# Side-chain swaps in a minibinder against Staphylococcus competence protein ComK

Target, ComK: MKNQIKENNYIIMKGDMFLRPTDGPNGINQSTEILKYDEPPIIVHEPLTQIIENSCKCYGETYQSRKEQTRRISSLKSKLPINITPIFPSYYFPSHSDRATENSWINMHFVERIKKLKGAKSKIIFVNSQSVILNVSEHTASTQFHNCITFSYHLDRKAKALTTNPEKPIDYNKDNFNIYEALSRYAILENQRTNYEPGPNASKPFPNLPEV

Starting binder: GKLEILIKLYREISKNKKFKQFRKKFNKLLDEYKNNDSLSEEERRDILIYLYRLFRFSAYRLIDDNPDDEDAEEKEKVVDNLTIDEFEEFIKKL

Predicted starting complex, target first:
Amino acid sequence: MKNQIKENNYIIMKGDMFLRPTDGPNGINQSTEILKYDEPPIIVHEPLTQIIENSCKCYGETYQSRKEQTRRISSLKSKLPINITPIFPSYYFPSHSDRATENSWINMHFVERIKKLKGAKSKIIFVNSQSVILNVSEHTASTQFHNCITFSYHLDRKAKALTTNPEKPIDYNKDNFNIYEALSRYAILENQRTNYEPGPNASKPFPNLPEV
Amino acid sequence: GKLEILIKLYREISKNKKFKQFRKKFNKLLDEYKNNDSLSEEERRDILIYLYRLFRFSAYRLIDDNPDDEDAEEKEKVVDNLTIDEFEEFIKKL
């Protein structure tokens, strides 16, 4: 019975700050260490790539869809940050290519400072004073962090524009944005969206989205 | 005081080639924040928060790159204790 899936499917939670591959019973880099804001770190015996994919799917989109969202909103081509879910602060950026076995995922919202270390390494200091050492230079880590901040600003603005005062129907054909994600984000946070006006169609398209 | 140190940090960051992304994005958004009369209060606050995060991050990078500056410790304390309201007052003077 497929729905009896025993819970090994870790889903990224609100307080997760940092995820990196680690060794475990299933082999080298087949487990994931997760640092948490208000809890001790844990090790989950699933590969990091699987946790990312499962988390994206649980919150409504595949990992590939999340990457495509980033490509559309930003000019980035590689090492793309993603927004895991609209429900809580979940903008994550990678330390390396997502194909690299040592790639880690860092929650932008918890990063306070990035320090240079010798040997092309860097130290990420989180808002709760915990820290991790990455095998990437400070320049690389800071570039990824800055790219994530910029992406989050643009995506957050588009989400607000799509979901504030929805008295007119949203034109699904003109949006590059997942409308269920946007509506879920604001409906959960606002908790009082009562009626969606059954409108005629297309009011104006979202201003900075091209017509397809 | 605090304002003088913030202005000094801004100028040092703005001159430094490492911070090209800072110059392009920060100054464009700062101009929008100060001069775009069409912004709603929510939009102004969103821009302010982005400017605040970008400035603090860039200031820490500058401080960490220059640990031997005679005022490095004072700069760090100013950035550590910078509130968003104080930052807003600072950028109004830029």

All structures and effects on binding were predicted by a model, so they are plausible estimates rather than measurements.

## 1. D to W at position 46 and F to L at position 57

What these two helix 3 swaps did was reduce predicted binding relative to the starting design. The binder's D46 had formed a salt bridge with target K160, whereas the uncharged W46 merely rested against target D156 and K160. L57 kept the contacts of F57 with target S142 and F145 and added H146, and the binder shifted.

Losing either the charge pair or the aromatic ring could have been responsible. The starting design remained the incumbent, the best design so far.

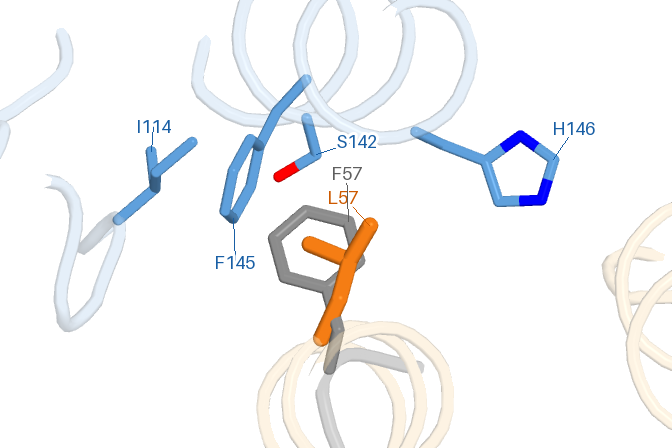
F to L at position 57 beside target S142, F145 and H146, with the old side chain gray, the new one orange and target residues blue. Each close-up shows one of several predicted models, with close polar atoms joined by dashes; the text follows the consensus of the predictions, so the two can differ.

## 2. D to K at position 80

The variant with this helix 4 swap gained a great deal of predicted affinity. D80 had made no lasting contact with the target, and K80 only grazed target E112. The binder repositioned, bringing its Y50, R53 and F57 against target T150, I149 and H146, respectively. Its E42 lost a salt bridge to target K160, and its D64 left target K115.

Replacing a negative charge with a positive one near a glutamate plausibly turned repulsion into attraction, which requires no tight contact. This candidate became the incumbent, and K80 was carried forward.

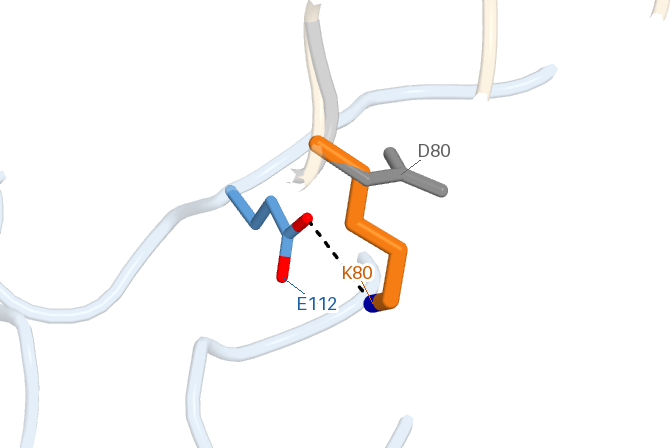
D to K at position 80 near target E112, with the old binder laid onto the new pose.

## 3. R to Y at position 45 and Y to R at position 60

For this pair of helix 3 swaps, the computed consequence was much weaker binding. Neither side chain at position 45 engaged the target steadily. The binder's Y60 had hydrogen-bonded to target E112 and lain against both E112 and R113. R60 formed a salt bridge and a backbone hydrogen bond with E112, but brought its positive charge close to R113.

Repulsion may have outweighed the new bonds, although an indirect effect of position 45 could not be excluded. Neither swap was kept.

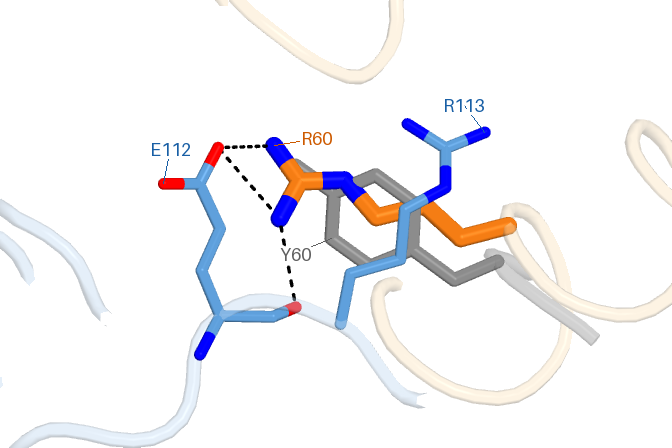
Y to R at position 60 beside target E112 and R113.

## 4. Y to H at position 52

What this helix 3 swap did was sharply reduce modelled binding. Neither Y52 nor H52 held a steady contact with the target, and the binder even added contacts elsewhere, including a hydrogen bond from its K25 to target T150. The contacts did not explain the loss. The incumbent stood.

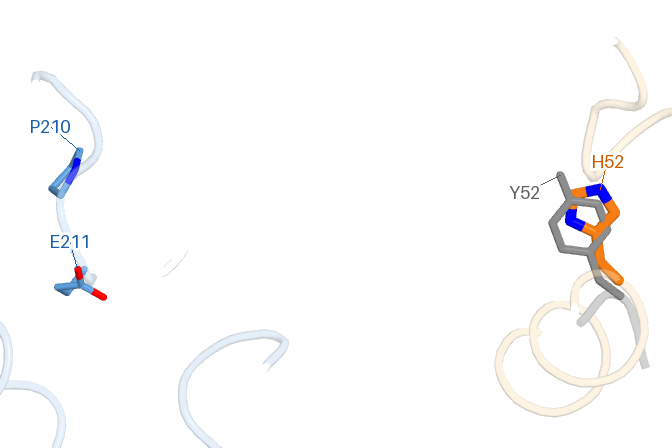
Y to H at position 52, shown with target P210 and E211.

## 5. K to N at position 80

The N80 variant of the binder lost predicted affinity. Where lysine had brushed target E112, asparagine brushed E112 and R113. The pose changed, and the binder's Y60 lost its hydrogen bond to E112.

With both aspartate and neutral asparagine ranking below lysine, the positive charge itself seemed useful here. K80 stayed.

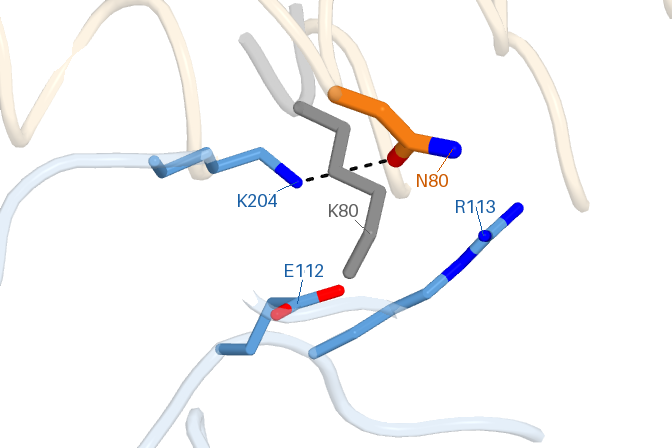
K to N at position 80 near target E112 and R113.

## 6. E to S at position 42 and Y to E at position 60

These swaps had a severe predicted consequence: binding worsened greatly. In the incumbent, E42 had leaned on target K160, and Y60 on target E112 and R113. The candidate could not be placed reliably on the target, so its contacts were unknown.

A glutamate at position 60 would remove the ring and might repel target E112, but the two swaps were not tested separately. Both were dropped.

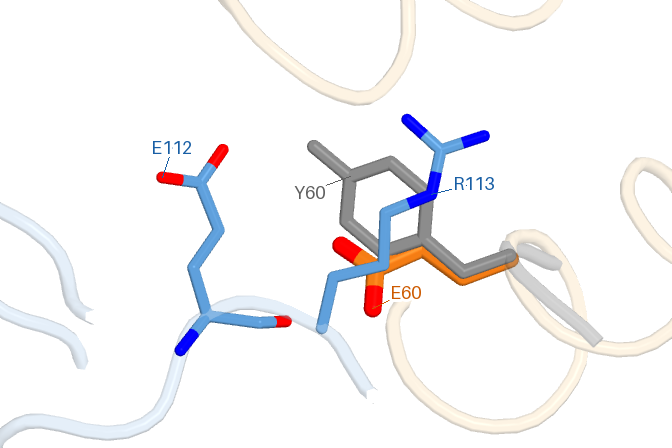
Y to E at position 60 beside target E112 and R113, with the variant laid onto the incumbent's pose.

## 7. Y to I at position 50

What isoleucine did at this helix 3 position was cut predicted binding steeply. Y50 had spanned target I149, T150 and Y153 and hydrogen-bonded to T150. I50 retained I149 and Y153 but lost T150 entirely. As the binder moved, its R53 left target I149 and bonded to the backbone of target M108 and V111.

Isoleucine is hydrophobic but lacks tyrosine's reach and hydroxyl group, which probably mattered on this partly polar patch. Y50 was retained.

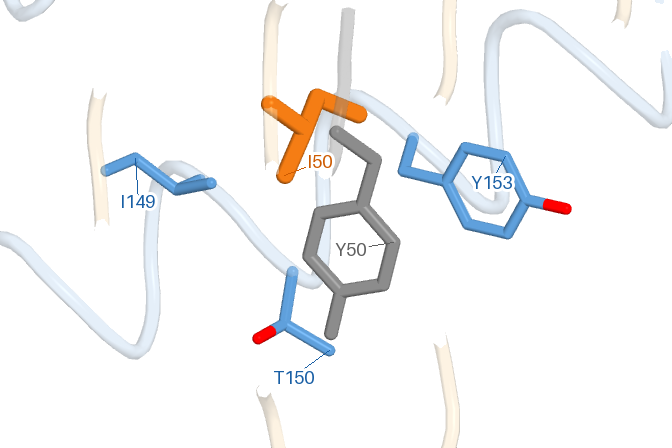
Y to I at position 50 against target I149, T150 and Y153.

## 8. R to G at position 53

The G53 variant lost much of its computed affinity. R53, in helix 3, had rested against target I149, and without it no dependable bound arrangement emerged.

Arginine's long stem can cover hydrophobic surface, while glycine has no side chain and tends to destabilize helices. Either difference might account for the result. The incumbent was unchanged.

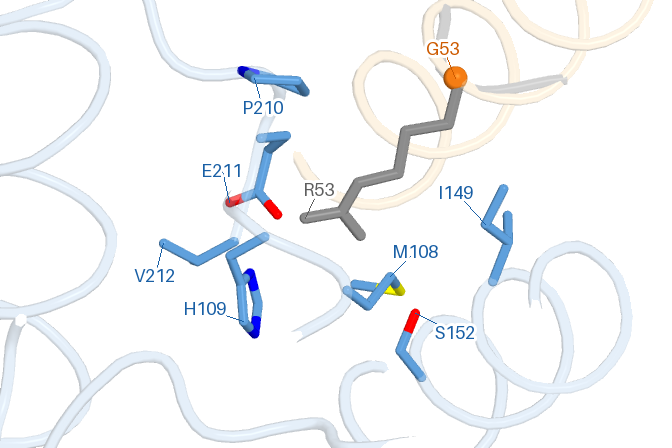
R to G at position 53 near target M108, H109, I149 and S152, with the variant laid onto the incumbent's pose.

## 9. Q to Y at position 21 and F to H at position 57

With these two swaps, predicted binding held about level. In helix 2, Y21 settled against target H146, which Q21 had only skimmed. H57 preserved the contacts of F57 with target S142 and F145 but not H146. Elsewhere, the binder's Y50 lost its hydrogen bond to target T150, while its D46 and R53 gained contacts with target Y153 and M108, respectively.

Histidine's flat ring may have stood in for phenylalanine, or gains and losses may have cancelled. Neither swap was adopted.

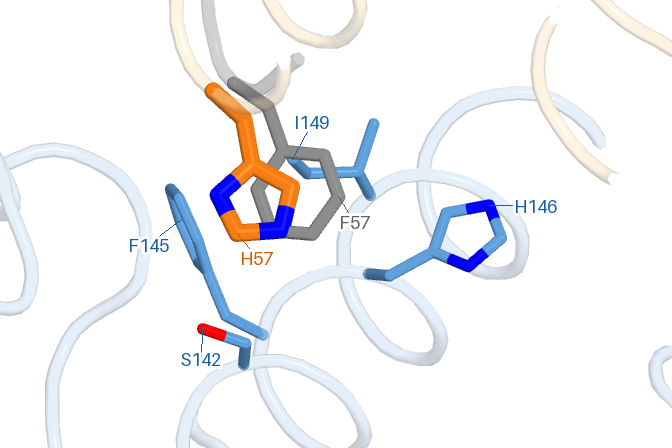
F to H at position 57 beside target S142, F145 and H146.

## 10. K to H at position 25

What this helix 2 swap did was greatly weaken expected binding. K25 had lightly touched target T150, whereas H25 hydrogen-bonded to target H146. The binder shifted, its D64 meeting target K115 and its E76 no longer lying against target R113.

These changes offered no clear reason for so large a loss, and a new hydrogen bond was evidently no guarantee of improvement. The incumbent remained.

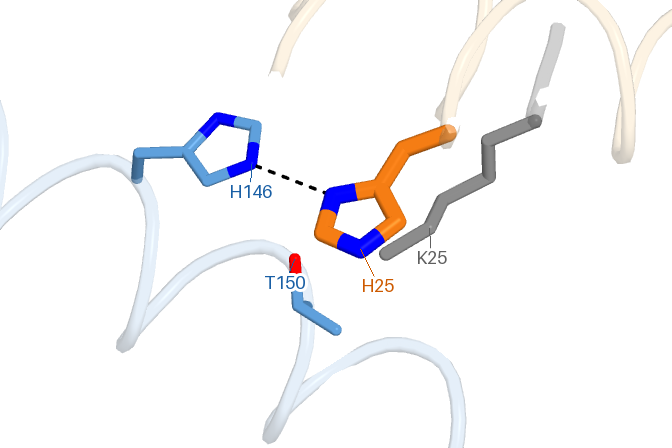
K to H at position 25 near target H146 and T150.

## 11. L to F at position 39 and Y to Q at position 60

This variant suffered a large fall in predicted affinity. In a binder loop, F39 made fuller contact with target R157 than L39 had. Q60 still lay against target R113 but lost E112, and in the altered pose the binder's Y50 parted from target I149 and T150.

Once again a nonaromatic residue at position 60 accompanied a steep decline, suggesting that the ring mattered, though a second swap was present each time. The candidate was set aside.

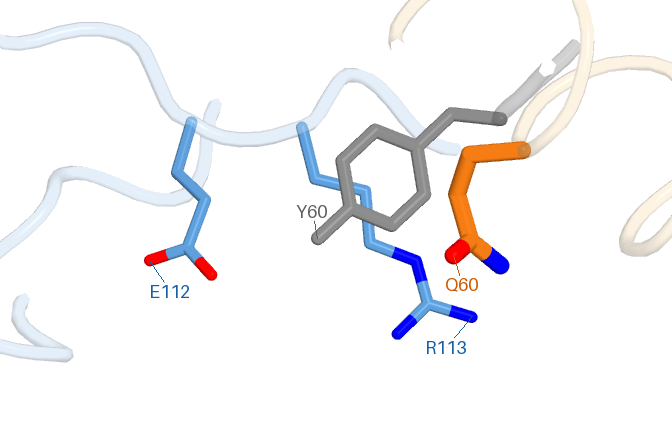
Y to Q at position 60 beside target E112 and R113.

## 12. K to D at position 25 and L to E at position 29

For these helix 2 swaps, the modelled consequence was improved binding. D25 exchanged lysine's glancing contact with target T150 for packing and a hydrogen bond with target H146. E29 kept leucine's contact with target Y153, adding a hydrogen bond to it and a salt bridge to target R157. In the shifted pose, the binder's K18 and E42 formed salt bridges with target E138 and K160, respectively, and its Q21 bonded to target N147, although its F57 left H146.

Acidic side chains plausibly suited a target helix bearing R157 and K160. A bond to H146 was unlikely to be the whole explanation, since H25 had also made one, and neither swap could be credited alone. Both entered the new incumbent.

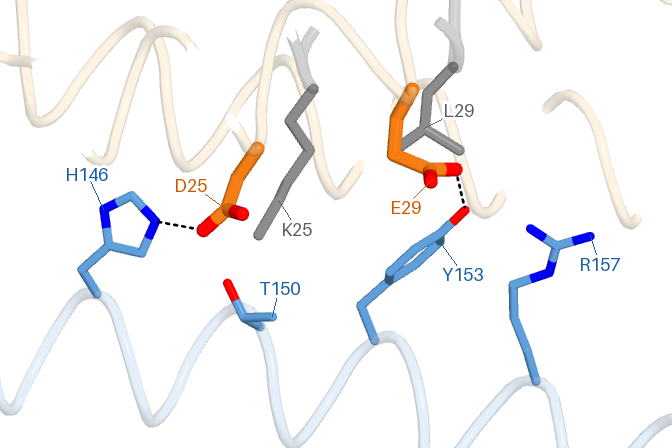
K to D at position 25 and L to E at position 29 along target H146, T150, Y153 and R157.

## 13. Q to K at position 21 and R to K at position 56

What these swaps did, basically, was leave predicted binding as it was. K21 reproduced glutamine's contact with target H146 and hydrogen bond to target N147. In helix 3, R56 had formed a salt bridge with target E112, which the shorter K56 scarcely reached.

That bridge was perhaps dispensable, unless K21 compensated for its loss. The incumbent kept Q21 and R56.

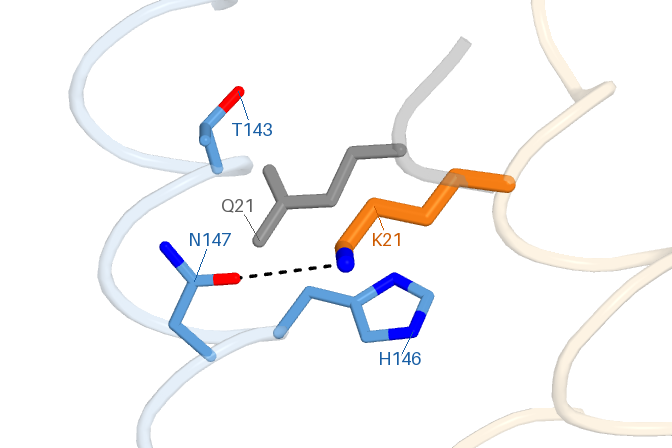
Q to K at position 21 near target T143, H146 and N147.

## 14. L to A at position 54 and R to M at position 61

The variant with these helix 3 swaps lost computed affinity heavily. L54 had nestled against target H146 and I149, while the small A54 held neither. M61 still touched target S142 but lacked arginine's hydrogen bond to it and salt bridge to target E138. The binder's Q21 and Y50 also lost hydrogen bonds as the pose moved.

Lost hydrophobic packing, lost charge pairing or both could have caused the decline. Neither swap was retained.

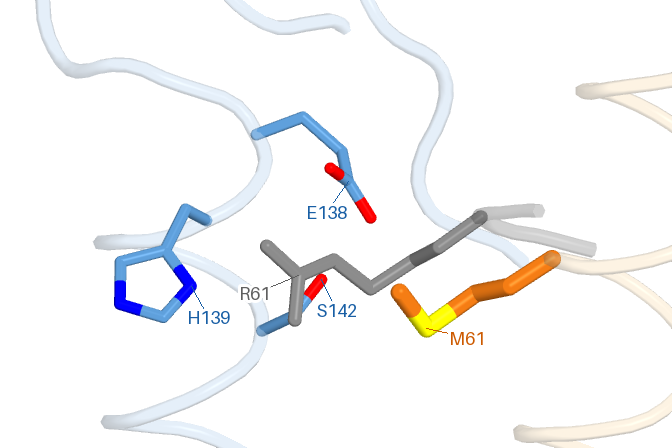
R to M at position 61 beside target E138, H139 and S142.

## 15. Y to W at position 60

This swap had little predicted consequence: binding held. Like tyrosine, W60 hydrogen-bonded to target E112 and lay against target R113, although the pose shifted and packing against E112 was lost.

An aromatic ring bearing a hydrogen-bond donor appeared to serve in either form. The incumbent kept Y60.

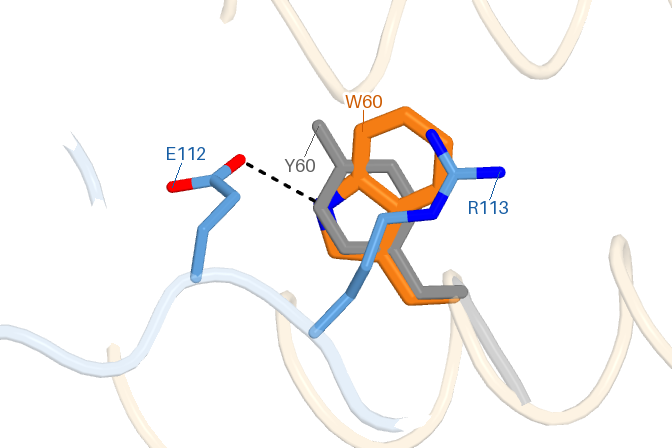
Y to W at position 60 beside target E112 and R113.

## What ComK wants from a binder

Candidate 12 was the best overall, with far better predicted binding than the start and a confidently modelled interface. It carried K to D at position 25, L to E at position 29 and D to K at position 80.

Final binder: GKLEILIKLYREISKNKKFKQFRKDFNKELDEYKNNDSLSEEERRDILIYLYRLFRFSAYRLIDDNPDDEDAEEKEKVVKNLTIDEFEEFIKKL

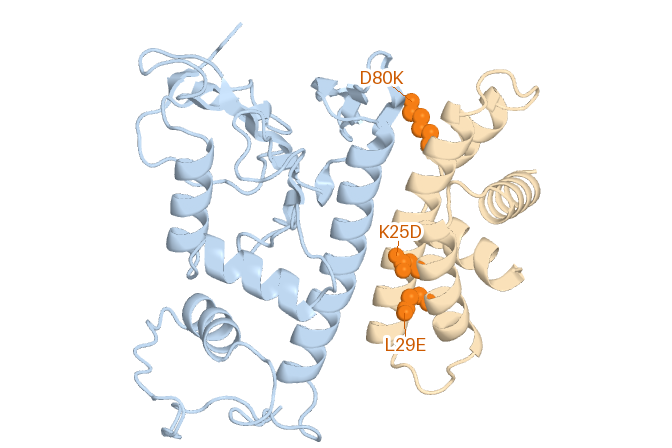
The final complex, with the target pale blue, the binder pale orange and side chains that differ from the start as orange spheres.

The predictions favor an interface built on binder helix 3. They call for tyrosine at position 50 against target I149, T150 and Y153, arginine over glycine at 53, and probably a sizeable hydrophobic residue at 54 and a ring at 57. Position 60 appears to need an aromatic hydrogen-bond donor, tyrosine or tryptophan, beside target E112 and R113.

Around this core, the predictions favor complementary charges: lysine at 80 near target E112, the acidic pair at 25 and 29 facing target H146, Y153 and R157, and, less certainly, arginine at 61 for target E138 and aspartate at 46 for target K160. They argue against histidine at 25 or 52, isoleucine at 50, glycine at 53, an acidic or neutral replacement for K80 and, on the evidence of paired swaps, a nonaromatic side chain at 60.